A tyrosine on a target loop is the most distinctive residue of this site, with both antibody chains gathered around it. The target is an Hfq-related domain-containing protein from Cyanophyceae, possibly a single domain of it, and the binder is an antibody Fv.

Target sequence: MSTELDVKLPSFRQLQTLIQEESEVEIKLITNDLLVGKVRWQDNFCICLLDHYDQPTIVWKQAIVFLKPKP

Starting design: VH: EVQLVQSGGDLVQPGGSLRLSCAVSGFTLDNYVMTWVRQAPGRGLEWVSLILVSGKIYYADSVKGRFTISRDNSKNTLYLQMNSLRVEDTAVYYCARIEPPSFGYKKYYYWGQGTLVTVSS VL: DIQMTQSPSALSASVGDRVTITCQASQDVVFFLNWYQQKPGKAPKLLIYDSNKLQTGVPSRFSGGGSGTDFTFTISSLQPEDIATYYCHQDYRIPETFGQGTKVELK

Structure prediction before any mutation:
């Protein structure tokens, strides 16, 4: 399983910047649920989202419709 | 079956100290965010303190430096140590479990029965 | 800190009436707004979480809505057992804050 292309993608790099800046994001899931939190880490398939209580949720990227930085 | 059983409420004089206990059953205390909320007689609800799973602690400004939240995982008991008590601390104190995040999980669903703290001369 | 202001502070209504309570946050709380029912001598009971999600076991006559700073709580047809005080609560930012409460009484 190759990961070389994934780390070069603009989406992967932009998400890494949000992680490094500890930016809050809104995430829309394919279930129509909206999540808000900070992304702690990512890999090829998942992100880890921390809520406002610092509790982690692992979200599969395939389940994300959009991810939007909060102002 | 989740239960939060409170004890330790009393009548104390201003400047006094009191420790409230919240003994939990049906779950492991350190796996959940725990909180204290109080309600002065005839008044609304006021958040007091919480402790995260990580052990990180937050206090309302009105109690900072006087109250200490803690947990004893071996006794499955949450505590609120209240020092330098003031008349305005008179309230029913509730402990509660904050549910894990998202996807149909419930917030502030499990509450203790409340315990009265009265601070008067 | 985020201040929560409920309106009205009290209301009287008849059985079967539609009851609406509003809650205004002083800052954006996104959808992190909850509604509780409290009867005298009892702990608060969660009815609505995350603005519009109905807690398990709560009758469907209760509903919530709104986002950002302006939220509503509605009882579509008031029942005698709904006589209580209702509180909004934001848990977006620490310190968490509650509205001052709305007392609902029978006319």

Structures and binding effects here are computed, so they are plausible estimates and not measurements. Binder residues are marked HC (heavy chain) or LC (light chain) and numbered sequentially along each chain. Unmarked residues belong to the target.

That tyrosine, Y53, starts out packed against HC V33, L50, L52 and I98 and hydrogen-bonded to LC E96. Nearby, LC F31 and F32 cover L34, V36 and H52. The starting design is the first running best.

## Design 1

With HC L52I and LC Y92G, the binder is expected to bind far less tightly. HC L52 had packed on Y53 and D54, while LC Y92 packed against and hydrogen-bonded to E24. The variant cannot be placed reliably, so its contacts are unknown. Glycine removes the whole side chain and may loosen CDR-L3, but either change could contribute.

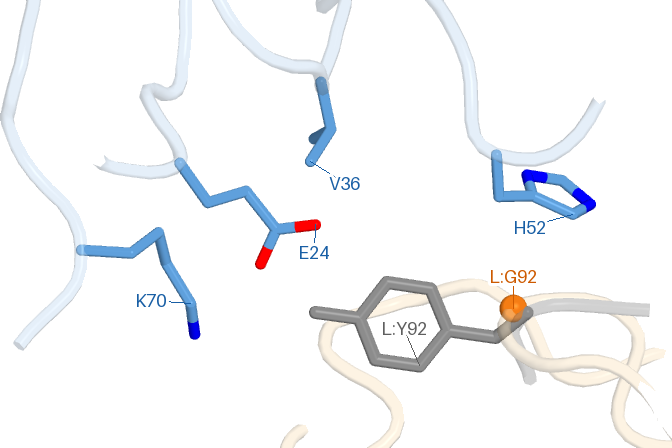
LC Y92G near target E24, V36, H52 and K70, with the old side chain gray, the new one orange and target residues blue. Only one of the repeated predictions is pictured each time, with dashes for its possible hydrogen bonds; a bond that most other predictions lack is treated as absent in the text.

## Design 2

Under HC Y108M and LC F31L, predicted affinity goes down. HC position 108 has no stable contact either way. LC F31 spanned L34 and V36, whereas leucine reaches only L34, suggesting that this hydrophobic strand surface suits a broad ring. Packing around Y53 also rearranges.

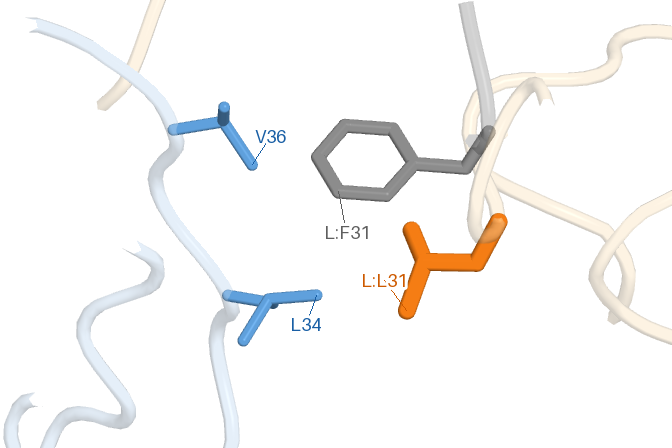
LC F31L with target L34 and V36.

## Design 3

When HC P101L and LC F32H are introduced, modelled binding weakens. Neither residue at HC 101 engages the target steadily. In CDR-L1, phenylalanine lay against V36 and H52, but the smaller, more polar histidine only grazes V36. New contacts from HC Y105 to D51 and Y53 apparently fail to compensate.

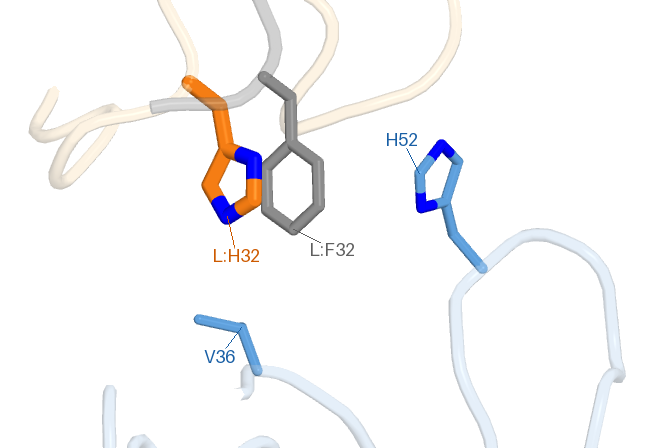
LC F32H with target V36 and H52.

## Design 4

Predicted affinity for the HC L52F and HC S102R variant stays about the same. The phenylalanine packs on Y53 and D54 as leucine did, and the arginine merely brushes Q55. This CDR-H2 position seems to have room for a ring without profiting from one.

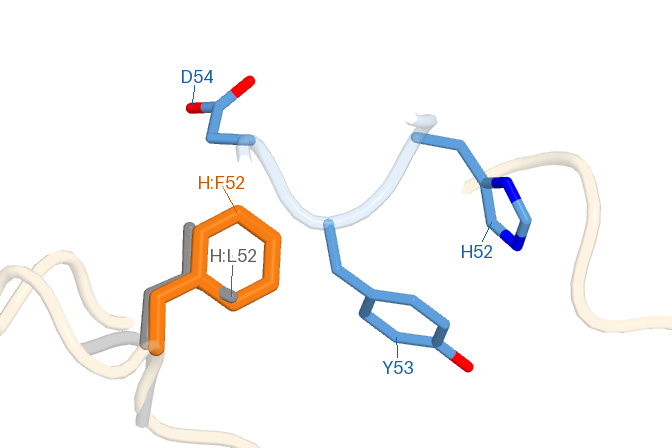
HC L52F with target H52, Y53 and D54.

## Design 5

The changes are HC Y108F and LC D91V, and the predicted outcome is a decline in binding. HC 108 again makes no lasting contact. LC D91 had a backbone hydrogen bond to H52, which the valine hardly reaches, and LC F32 loses H52 too. A branched hydrophobic side chain may disturb how CDR-L3 sits here.

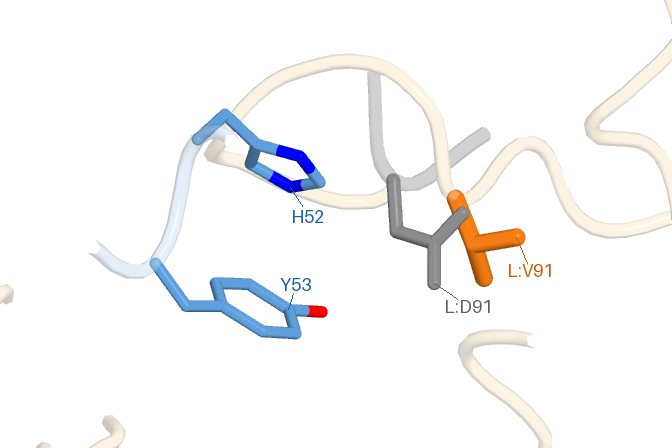
LC D91V with target H52 and Y53.

## Design 6

The variant with LC R93N and LC E96F is predicted to associate about as readily as the running best. Asparagine gives up the salt bridge to E24, and phenylalanine replaces a hydrogen bond to Y53 with packing. LC D91 gains packing and a hydrogen bond with Y53, so losses and gains may cancel.

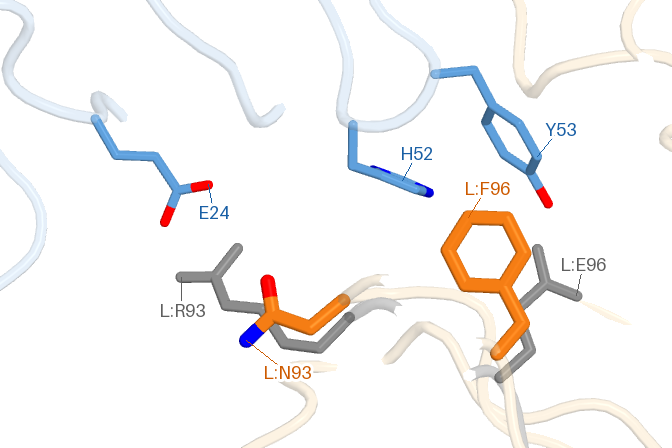
LC E96F and R93N with target E24, H52 and Y53.

## Design 7

Under HC L52N and HC P101K, computed affinity holds steady. Asparagine trades packing on Y53 and D54 for a hydrogen bond to the Y53 backbone, while HC Y58 picks up one to D54. The lysine finds no regular partner. Polar contacts can apparently stand in for packing at this spot.

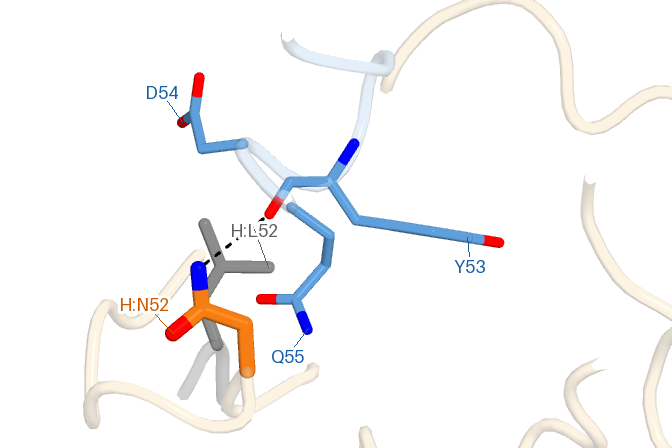
HC L52N with target Y53, D54 and Q55.

## Design 8

With HC Y105K and LC E96Q, the binder is expected to bind more tightly, and this becomes the running best. Glutamine keeps the hydrogen bond to Y53, and LC D91 now also bonds to and packs on that tyrosine. HC 105 has no steady contact before or after. Both changes make the binder more positive, which may suit a site rich in acidic residues, but their effects cannot be separated.

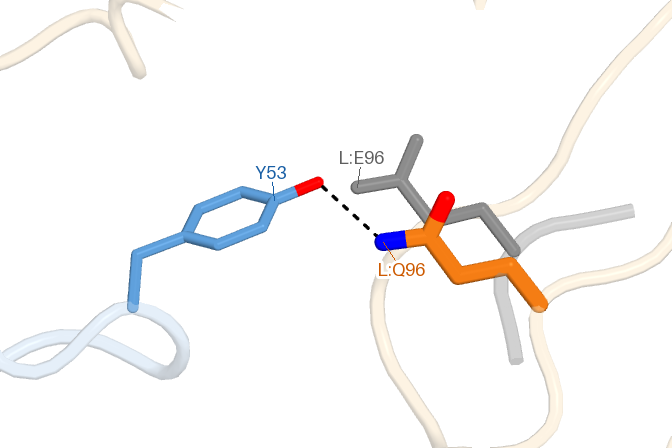
LC E96Q with target Y53.

## Design 9

When LC F32H alone is introduced into the running best, predicted binding is greatly weakened. Phenylalanine's packing on V36 and H52 disappears, and histidine holds no contact in its place. LC D91 also loses its backbone hydrogen bond to H52. This isolates a change from design 3 and suggests that the nonpolar ring both covers the target and supports neighboring contacts.

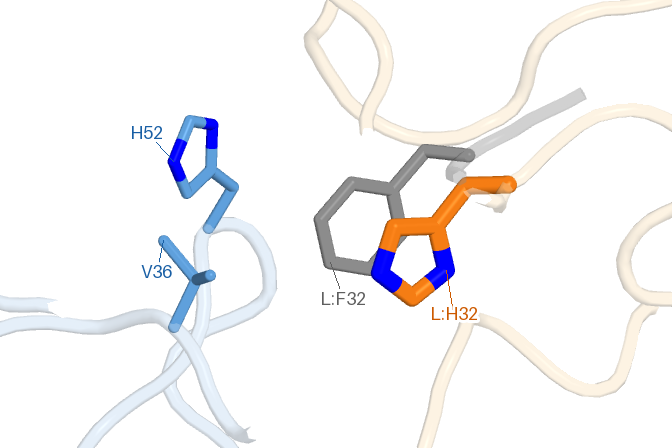
LC F32H with target V36 and H52.

## Design 10

Predicted affinity for the HC P100L and LC Q96W variant goes down. In the running best HC P100 packs on Y53, and leucine extends that contact to Q55. Tryptophan swaps the glutamine's hydrogen bond to Y53 for packing, while HC V33 and I98 lose touch with Y53. The bulky indole may crowd the space around the tyrosine.

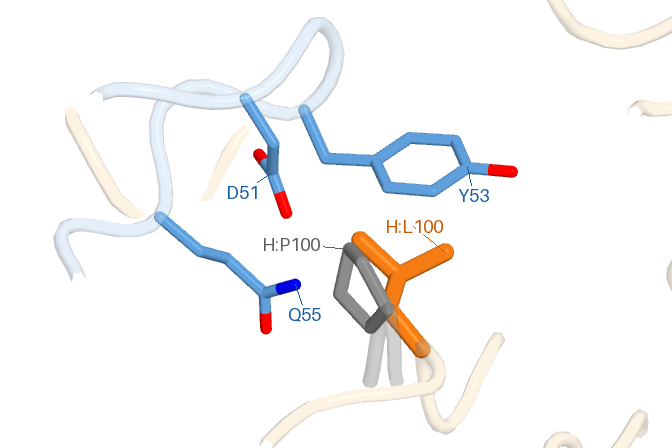
HC P100L with target D51, Y53 and Q55.

## Design 11

HC P100L is now paired with LC S51A, and the computed outcome is essentially no change in binding. Leucine again reaches Y53 and Q55, though HC F103 slips off L29 and D33. LC 51 has no stable contact in either form. Since the leucine is tolerated here, LC Q96W is the likelier cause of the decline in design 10.

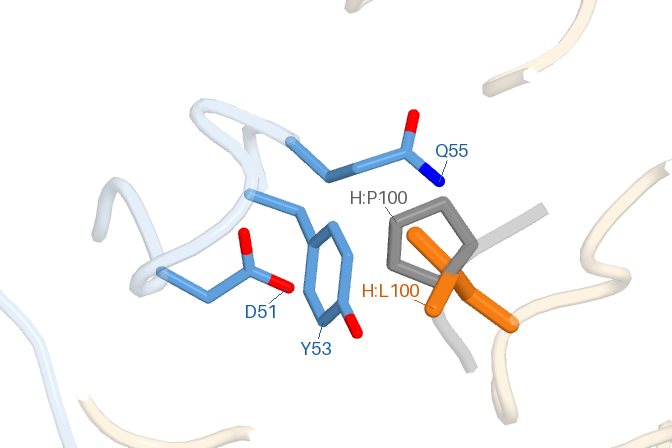
HC P100L with target D51, Y53 and Q55.

## Design 12

The LC F31Y variant is predicted to associate more readily than the running best, and takes its place. Tyrosine preserves the ring's packing on L34 and adds a hydrogen bond to that residue's backbone. LC V30 and Y92 also settle onto V36. The hydroxyl probably helps by satisfying an exposed backbone group on the strand at no cost in packing.

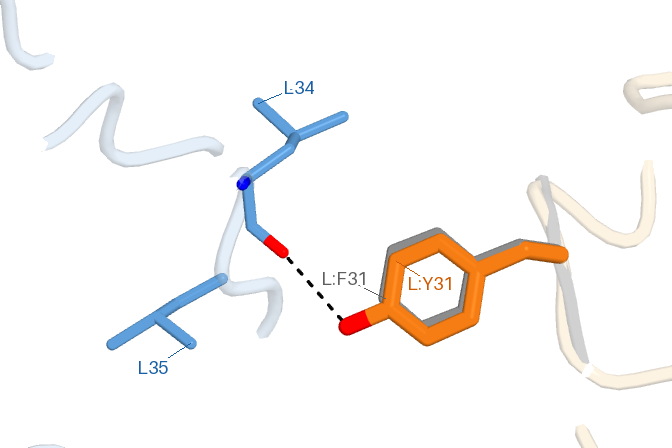
LC F31Y with target L34 and L35.

## Design 13

Under HC F103Y and LC V30E, predicted affinity drops steeply. The binder shifts, and the ring at HC 103 moves from L29, D33 and L35 to L34 and V36. Where LC V30 packed on V36, glutamate forms a salt bridge with K70 but lies near the like-charged E24. LC D28 loses its own bridge to K70, and LC Y31 its bond to L34. Either added polar group could be responsible.

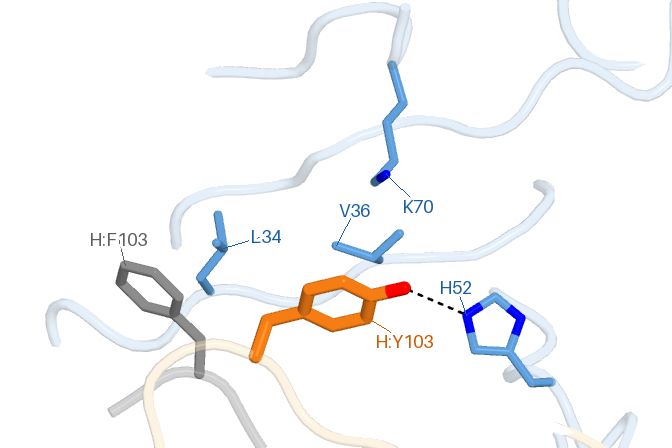
HC F103Y with target L34, V36, H52 and K70, the old binder laid onto the new pose.

## Design 14

With LC V30K and LC F32K, the binder is expected to bind much less tightly, and no dependable pose emerges. Both original residues packed on V36, and LC F32 on H52 too. Charged side chains are probably a poor cover for this patch, even though positive charge might suit the site overall.

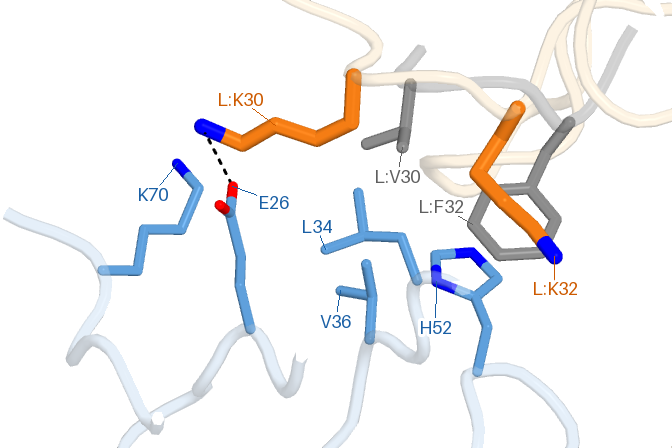
LC V30K and F32K with target E26, L34, V36, H52 and K70.

## Design 15

When HC P101S and LC I94Y are introduced, modelled binding improves, giving a new running best. The proline only skimmed D51, whereas serine makes a backbone hydrogen bond to Q55. Tyrosine reaches the H52 backbone with a hydrogen bond where isoleucine had no steady contact. HC K105 now bonds to Q55, and HC K56 forms a salt bridge with D54. A fuller polar network around this loop plausibly explains the gain, which belongs to the pair.

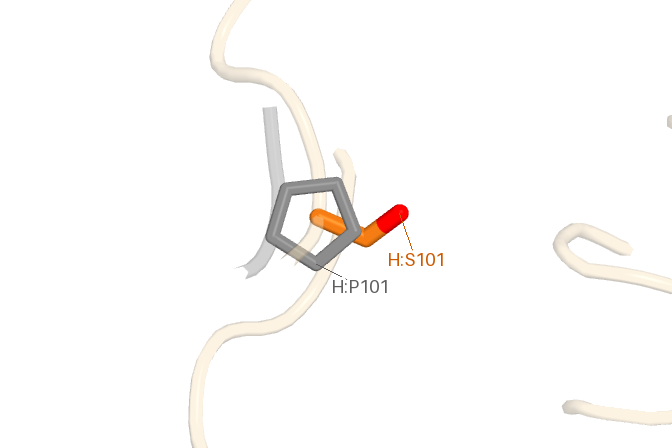
HC P101S, with no target residue close enough to be drawn.

## Design 16

Predicted affinity for the HC V33P and LC V30A variant goes down. Proline still packs on Y53, but alanine makes only glancing contact with V36 and K70. LC Y31 moves its hydrogen bond from the L34 backbone to that of V36, and HC K105 lets go of Q55. Thinner packing on V36 may be the cost, though proline could also distort CDR-H1.

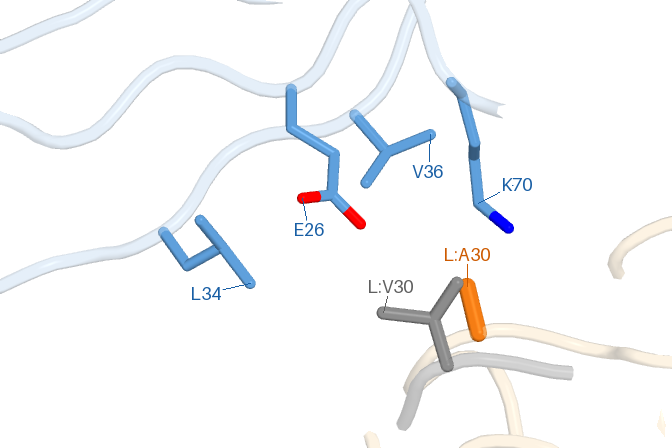
LC V30A with target E26, L34, V36 and K70.

## Design 17

The changes are HC L52N and LC Y92D, and the predicted outcome is a large decline in binding. Asparagine again bonds to the Y53 backbone and now packs on Q55. LC Y92 had bonded to E24 and packed on E24, V36 and K70, whereas aspartate just places a like charge beside E24. The binder shifts, losing the HC K56 bridge and the HC S101 bond. Because HC L52N was tolerated in design 7, the aspartate is the stronger suspect.

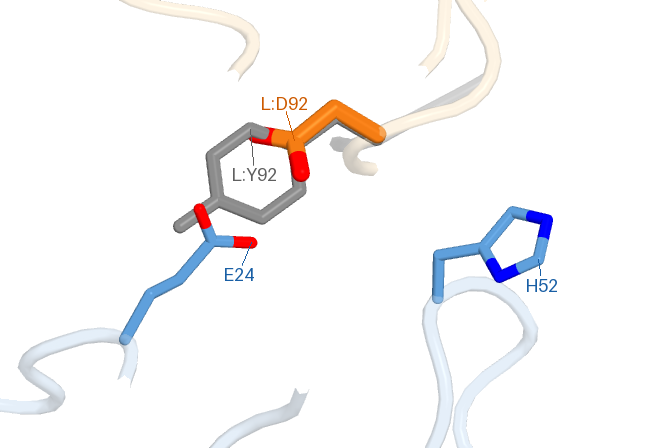
LC Y92D with target E24 and H52, the old binder laid onto the new pose.

## What the target wants

The overall best is design 15, carrying HC P101S and Y105K with LC F31Y, I94Y and E96Q. It is predicted to bind far better than the start, and its interface is modelled with confidence.

Final design: VH: EVQLVQSGGDLVQPGGSLRLSCAVSGFTLDNYVMTWVRQAPGRGLEWVSLILVSGKIYYADSVKGRFTISRDNSKNTLYLQMNSLRVEDTAVYYCARIEPSSFGKKKYYYWGQGTLVTVSS VL: DIQMTQSPSALSASVGDRVTITCQASQDVVYFLNWYQQKPGKAPKLLIYDSNKLQTGVPSRFSGGGSGTDFTFTISSLQPEDIATYYCHQDYRYPQTFGQGTKVELK

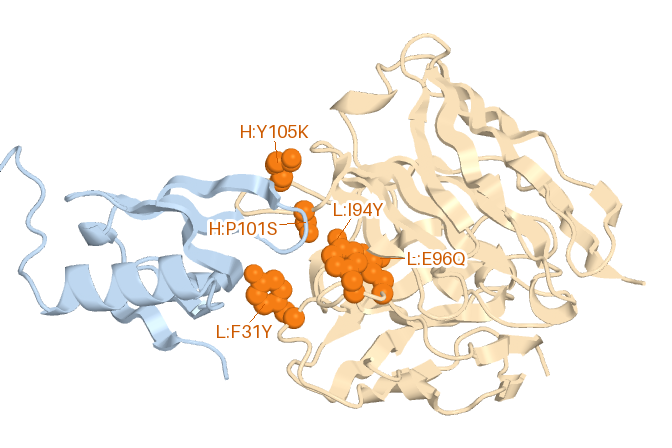
The whole final complex, with the target pale blue, the binder pale orange and side chains that differ from the start as orange spheres.

The predictions favor nonpolar cover for the target's strands: valine at LC 30 and phenylalanine at LC 32 on V36, and phenylalanine at HC 103 on L29, D33 and L35. LC F32 is the most clearly supported of these. Tyrosine suits LC 31 and 92, where a ring packs while its hydroxyl can form a hydrogen bond.

Around the H52 and Y53 loop, they favor packing from HC V33, L52 and P100, together with hydrogen bonds from LC D91, Y94 and Q96. HC K56, S101 and K105 extend that network to D54 and Q55. HC 52 and 100 appear to tolerate some variation.

They argue against smaller or charged residues on the V36 patch, histidine at LC 32, acidic side chains near E24, loss of the ring at LC 92, and probably valine at LC 91 or tryptophan at LC 96.